Student: The target is a DUF3024 domain-containing protein from Vibrionales: MSVTQIATNRLYKEVEELCTKRNTNVPVELGKCLYVPLETGVELHKASYLLDSRHSEYTSPVAQILFDEGQQHWLFFIARFDGENYYWEPYATLTQSAHLEDILHEIEHDPAGCFW

The starting design is a 69-residue minibinder: NLTEREYVAIALHMNDPNLSNKIKRKFRKMAREAGLGKYEPEIEKIAKAPKTAMEKLEEILKLIKEFLQ

A model of the two together, with the target as the first chain:
């Protein structure tokens, strides 16, 4: 298994744990955490539950985490909306890190209220 | 009749930066139909504050409880 595959498998496990923790502990009104695995990264999405907790009526992008193979570190993006479409913008507070835990901590705590 | 939880959900989603403008407009229409129209400026102010989602939820819940009283 390559270094990139080891890093990617670690990412999937830790994001799964983050989503499970949020979905267990945070009120459904603030949306549930979902993730979409990418080849060397993930996208985090928010499922908004309109009027009851059994159904999601909307999903929206939140964050993207990519493993940069060349630099052997993590790139961190936030979803931005240009009116009709979203795009990934580097997260200015922490655009990259050698430590995945820093990125996951920022997403979980959301100190500026911009992810959730 | 809407529940307290449903009013809170509407108020949270009408200014949610993660939602498209189309979806936010849908929630704003729901808010007006539910009688929250006069609270829209305060709801927007709460949503735009540099605070955590939990802090914003707490403020919205307080406002909704006042509205329902």
């Amino acid at each position: 298994m390559s270094v990139t595959q080891i890093a990617t498998n670690r990412l999937y496990k830790e994001v799964e744990e983050l989503c499970t923790k949020r979905n267990t502990n945070v009120p459904v009104e603030l949306g549930k955490c979902l993730y979409v695995p990418l080849e060397t990264g993930v996208e985090l999405h928010k499922a908004s539950y309109l009027l009851d907790s059994r159904h999601s009526e909307y999903t929206s992008p939140v964050a993207q985490i990519l493993f940069d193979e060349g630099q052997q570190h993590w790139l961190f993006f936030i979803a931005r909306f240009d009116g009709e479409n979203y795009y990934w913008e580097p997260y200015a507070t922490l655009t990259q890190s050698a430590h995945l835990e820093d990125i996951l901590h920022e997403i979980e705590h959301d100190p500026a209220g911009c992810f959730w | 009749n809407l529940t307290e939880r449903e009013y809170v959900a509407i108020a949270l989603h009408m200014n949610d930066p993660n939602l498209s403008n189309k979806i936010k407009r849908k929630f704003r229409k729901m808010a007006r139909e539910a009688g929250l129209g006069k609270y829209e400026p305060e709801i927007e102010k709460i949503a735009k504050a540099p605070k955590t989602a939990m802090e914003k939820l707490e403020e919205i819940l307080k406002l909704i409880k006042e509205f329902l009283q």

How does it sit?

Tutor: Every structure and binding effect we discuss is computed, not measured. The binder's first helix lies against target Glu29, Leu30 and Leu51. The following loop reaches target Lys46, Tyr58, Ser60 and Phe81, and the second helix covers target Leu50, Leu51 and Tyr58. The fourth helix rests on target Pro27, Leu30 and Trp116.

Student: In the binder's first helix, Arg5 forms a salt bridge with target Glu29, and Leu12 touches target Glu29 and Leu30. What is the consequence of Arg5Pro + Leu12Ile?

Tutor: Reduced predicted binding, so the starting design stays. Pro5 still touches target Glu29, without the salt bridge, and Ile12 keeps only Leu30. Lost charge pairing or proline's strain on a helix could be responsible, though neither replacement is tested alone.

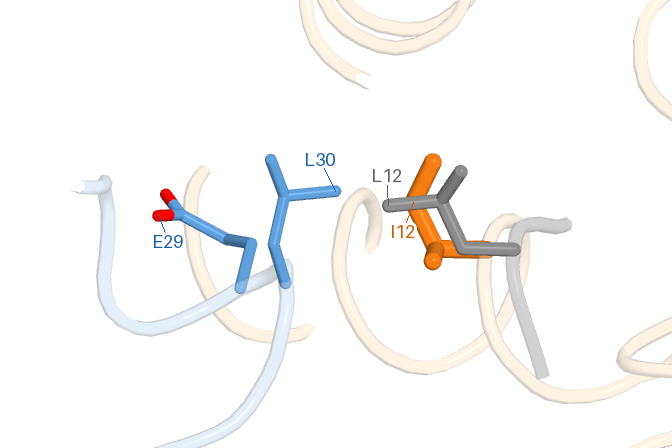
Leu12Ile is shown with the old side chain gray, the new one orange, and target Glu29 and Leu30 blue. Only one of the repeated predictions is pictured each time, with dashes for its possible hydrogen bonds; a bond that most other predictions lack is treated as absent in the text.

Student: Binder loop residue Lys51 makes a backbone-to-backbone hydrogen bond with target Gly113. Would Lys51Ser disrupt binding?

Tutor: Yes, binding is predicted to weaken, and the candidate has no reliable placement on the target. Serine has the same backbone groups, so that bond alone doesn't explain it.

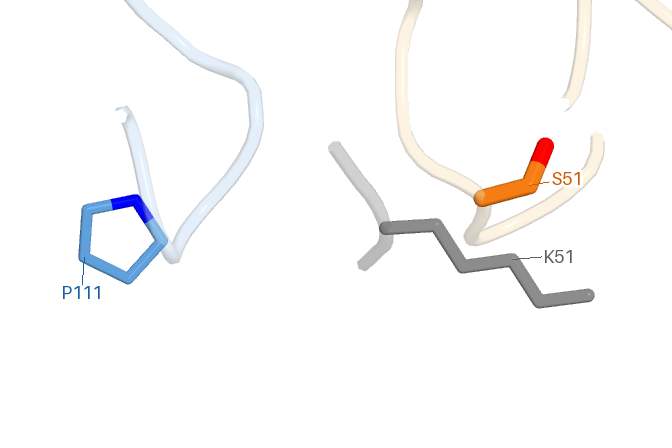
Lys51Ser is shown near target Pro111.

Student: Binder loop residue Asn18 hydrogen-bonds to target Lys46 and, through its backbone, Ser60. Any benefit from Asn18His?

Tutor: Yes, a predicted benefit, making this the current lead. His18 lies against target Lys46 and hydrogen-bonds to the backbone of Phe115, while its own backbone bonds to target Tyr86. The ring probably suits this site by offering both a packing surface and polar nitrogens.

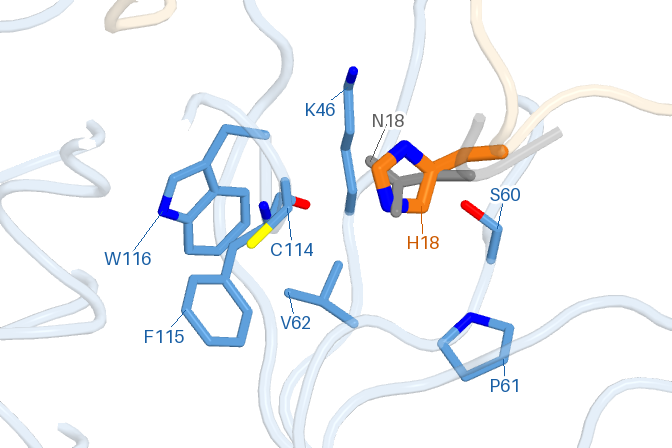
Asn18His is shown among target Lys46, Ser60, Cys114 and Phe115.

Student: Returning to Lys51 and its backbone bond with target Gly113, should Lys51Ala bind worse than the current lead?

Tutor: Yes, far worse in the prediction. Ala51 makes no lasting contact, and the binder loses packing on target Leu50 and a salt bridge to Asp52, despite new hydrogen bonds elsewhere. Since serine also does worse, lysine may help position this loop.

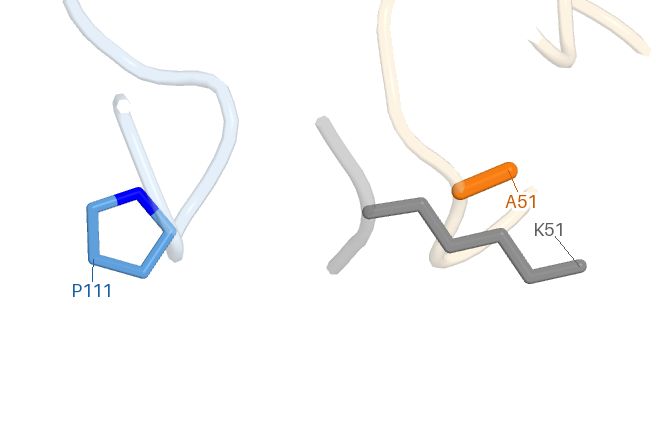
Lys51Ala is shown near target Pro111.

Student: Binder Val8 has no stable contact, while Ile23, in the second helix, rests on target Leu50 and Tyr58. Sum up the effect of Val8Ile + Ile23Asp.

Tutor: Weaker modelled binding. Ile8 only grazes target Glu29, and Asp23 loses both contacts. A short, charged side chain probably suits that hydrophobic patch poorly, although Val8Ile may contribute.

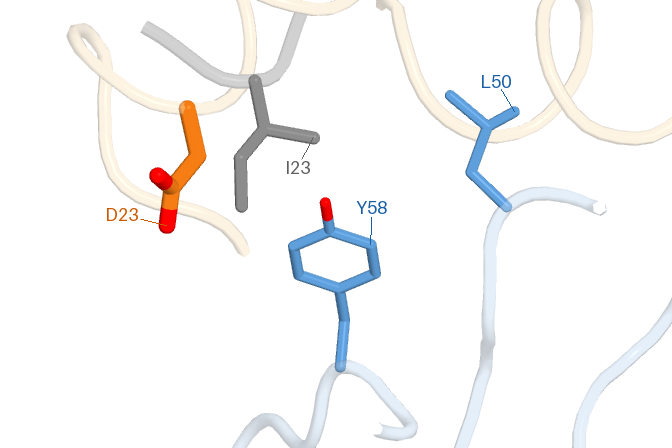
Ile23Asp is shown beside target Leu50 and Tyr58.

Student: Thr3, in the binder's opening loop, and Phe67, in its fourth helix, have no regular target partners. Would Thr3Ser + Phe67His disrupt binding?

Tutor: No, predicted binding looks undisturbed, presumably because the new residues also stay off the interface. Neither is carried forward.

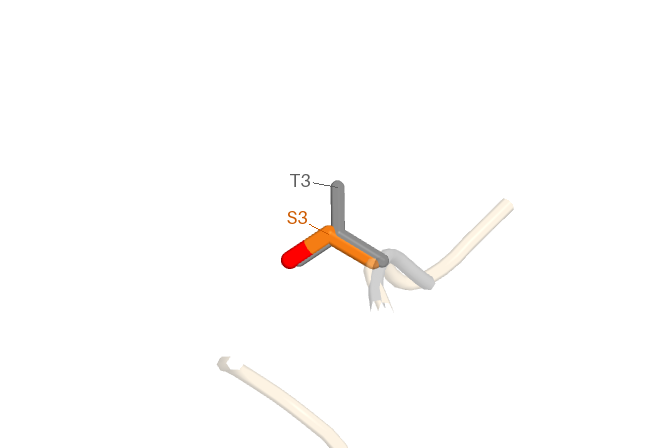
Thr3Ser is shown with no target residue close enough to draw.

Student: In the current lead, Leu12 touches target Glu29, and loop residue Thr52 brushes target His109, Asp110, Pro111 and Gly113. Any gain from Leu12Arg + Thr52Gln?

Tutor: None. The pair is a large predicted liability, with no dependable bound arrangement. Arginine might seem a natural partner for target Glu29, but either longer side chain could crowd the interface. The cause remains unresolved.

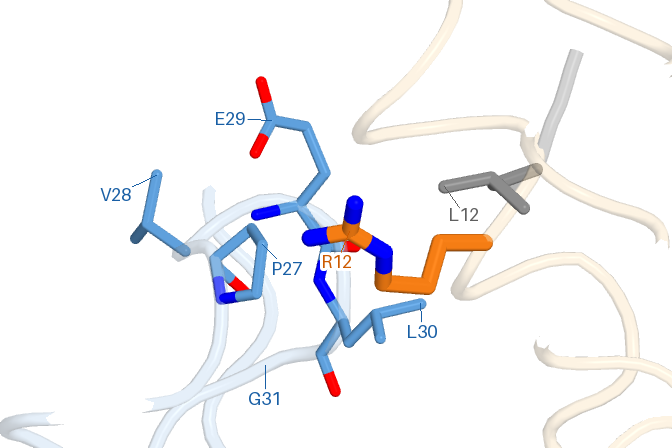
Leu12Arg is laid onto the earlier design's pose near target Pro27, Glu29 and Leu30.

Student: Ala53, in the binder's fourth helix, sits against target Leu30 and Trp116. Should we expect Ala53Phe to bind worse?

Tutor: No, it is expected to bind about the same, and isn't kept. Phe53 reaches target Arg22, Val26 and Trp116, but its neighbour Met54 loses target Pro27 and Leu30. The ring seems to trade one set of contacts for another.

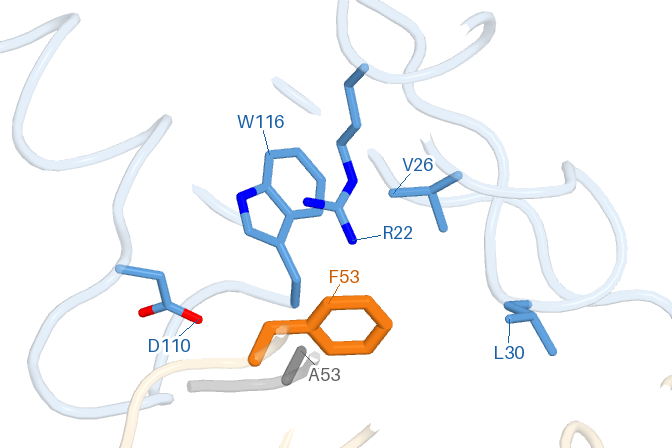
Ala53Phe is shown among target Arg22, Val26, Leu30 and Trp116.

Student: In the binder's loops, Pro17 has no persistent contact, and Pro50 skims target Pro111 and Ala112. What does Pro17Lys + Pro50Lys do?

Tutor: It enhances predicted binding and becomes the current lead. Lys17 hydrogen-bonds to the backbone of target Gly113 and Cys114, and Lys50 leans on target Ala112. Lysine can donate hydrogen bonds where proline cannot, which may suit this exposed backbone, but the credit belongs to the pair.

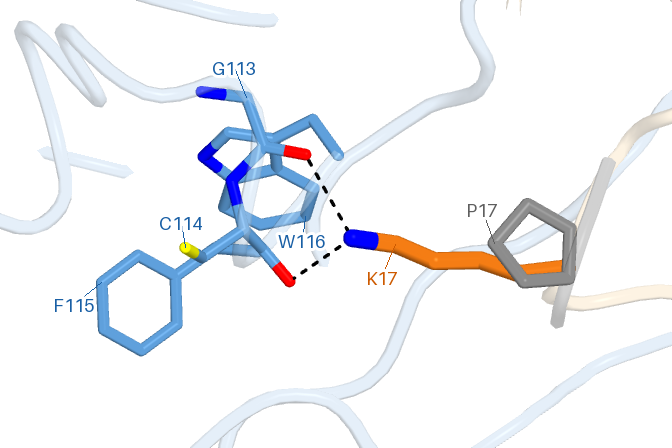
Pro17Lys is shown beside target Gly113, Cys114, Phe115 and Trp116.

Student: Ala9, in the binder's first helix, touches target Leu51, and Lys56, in the fourth, just reaches target Gly113. Would Ala9Ile + Lys56Arg disrupt binding?

Tutor: No, computed binding improves, and both join the current lead. Ile9 spans target Glu29 and Leu51, while Arg56 hydrogen-bonds to the backbone of target Trp116. Fuller packing, the new bond, or both could account for it.

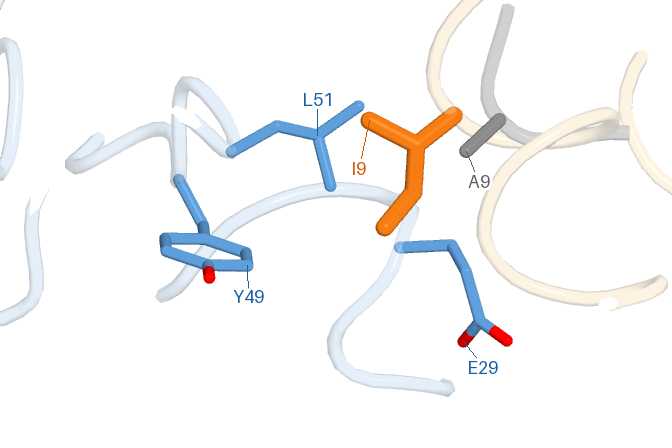
Ala9Ile is shown with target Glu29, Tyr49 and Leu51.

Student: His13, in the binder's first helix, hydrogen-bonds to the backbone of target Tyr49. Phe27, in the second, covers target Leu50 and Leu51. Any benefit from His13Arg + Phe27Asp?

Tutor: None. Predicted binding falls sharply, and the candidate's placement is uncertain. Putting a carboxylate against leucines is probably costly, and arginine may not reproduce histidine's bond, but the effects can't be separated.

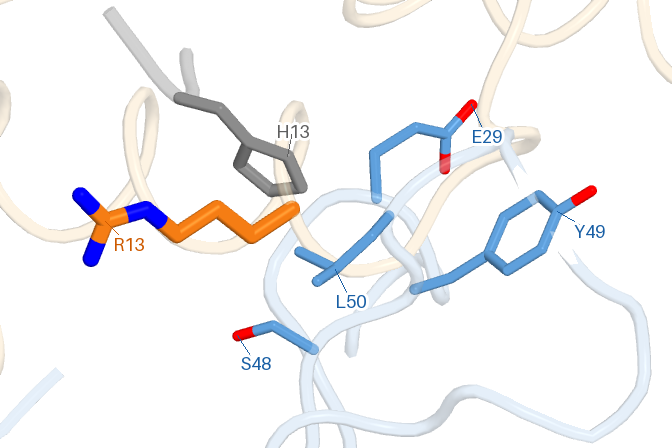
His13Arg is laid onto the earlier design's pose near target Glu29, Ser48, Tyr49 and Leu50.

Student: Binder Ile23 now rests on target Tyr58. Should Ile23Asn bind worse than the current lead?

Tutor: Yes, it is predicted to bind far worse. Asn23 still touches Tyr58, but binder His13 and Lys17 lose their bonds to target Tyr49 and Cys114, respectively. Together with the aspartate candidate, this suggests that position 23 needs a hydrophobic side chain to seat the binder.

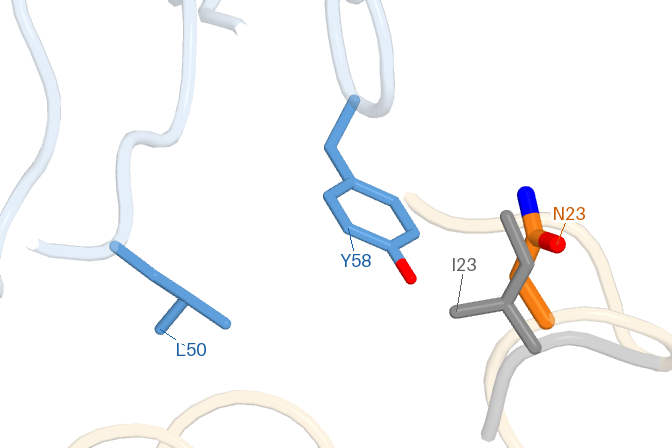
Ile23Asn is shown beside target Leu50 and Tyr58.

Student: Binder Ile9 contacts target Glu29 and Leu51, while Lys50 now only brushes target Pro111 and Ala112. How would you summarise Ile9Tyr + Lys50Ile?

Tutor: Greatly reduced binding in the prediction, without a trustworthy pose. Tyrosine may be too bulky at position 9, or isoleucine may disturb the loop; there are no reliable contacts to settle it.

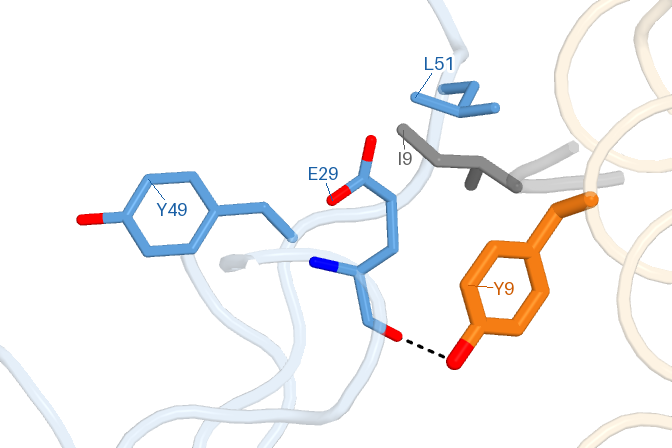
Ile9Tyr is shown with target Glu29, Tyr49 and Leu51.

Student: Would Ile9Leu, at that same spot against target Glu29 and Leu51, disrupt binding?

Tutor: No, modelled binding is about the same, and Ile9 stays. Leu9 keeps both contacts, suggesting that an aliphatic side chain of this size fits with either branching pattern.

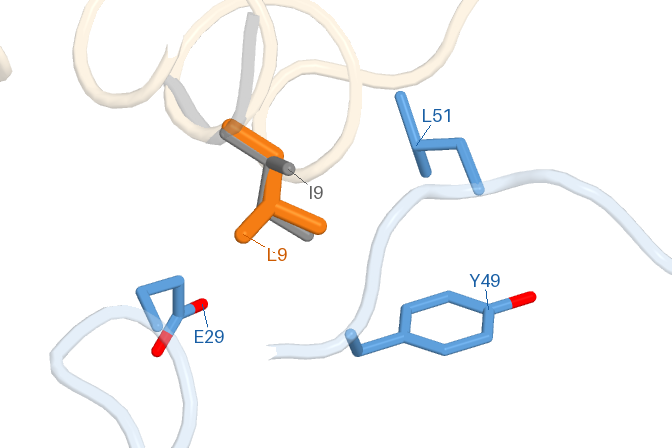
Ile9Leu is shown with target Glu29, Tyr49 and Leu51.

Student: Binder His13 bonds to the backbone of target Tyr49, and Thr52 now sits against target Pro111. Any advantage in His13Leu + Thr52Ile?

Tutor: None. It carries a large predicted penalty, and no convincing complex emerges. Leucine cannot make histidine's side-chain hydrogen bond, and isoleucine removes threonine's hydroxyl. Either loss could matter, since neither position is changed alone.

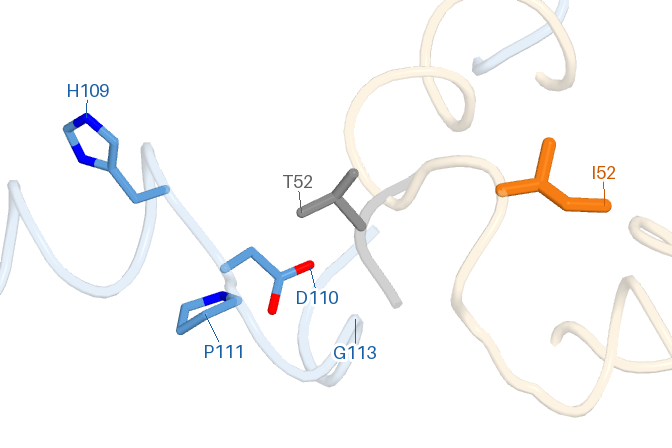
Thr52Ile is shown near target His109, Asp110, Pro111 and Gly113.

Student: Asn21, in the binder's second helix, makes glancing contact with target Gly83. Should Asn21Gly bind worse?

Tutor: No, its predicted binding roughly matches the current lead, which stays. Gly21 has no lasting target contact, so the original touch probably contributes little.

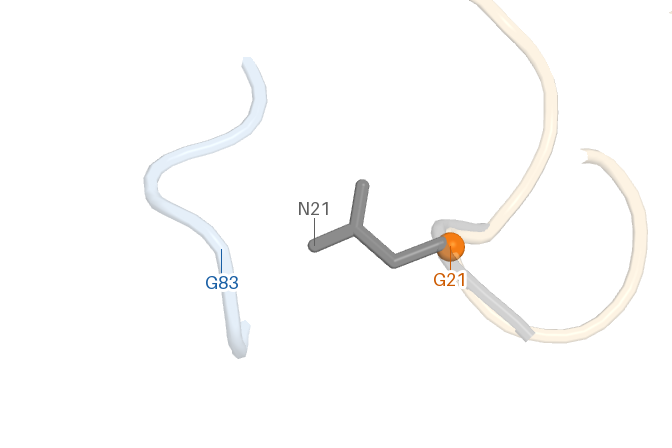
Asn21Gly is shown near target Gly83.

Student: Which design comes out best overall?

Tutor: The one carrying Ala9Ile + Pro17Lys + Asn18His + Pro50Lys + Lys56Arg. It is predicted to bind far better than the start, with a confidently modelled interface.

Its sequence is: NLTEREYVIIALHMNDKHLSNKIKRKFRKMAREAGLGKYEPEIEKIAKAKKTAMERLEEILKLIKEFLQ

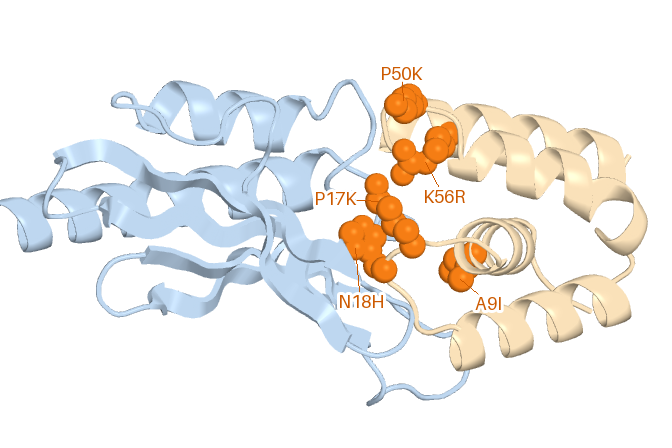
The final complex is shown with the target pale blue, the binder pale orange, and side chains that differ from the start as orange spheres.

Student: So what does this target want from a binder?

Tutor: The predictions favor hydrophobic cover for target Leu50, Leu51 and Tyr58, supplied by binder Ile10, Leu19, Ile23, Phe27 and Met30, with isoleucine or leucine at position 9. Binder Leu12, Ala53, Met54 and Leu57 cover the patch around target Pro27 and Leu30, while binder Arg5 and Asp16 form salt bridges with target Glu29 and Lys46, respectively.

They also favor hydrogen-bond donors facing the target backbone from Gly113 to Trp116: binder His18, which helps on its own, and Lys17 and Arg56, each introduced with another replacement. They favor keeping Lys51 and avoiding small polar residues at position 23. Less certainly, because the evidence comes from pairs, they argue against proline at 5, tyrosine at 9, arginine at 12, aspartate at 27, and replacing His13 or Thr52.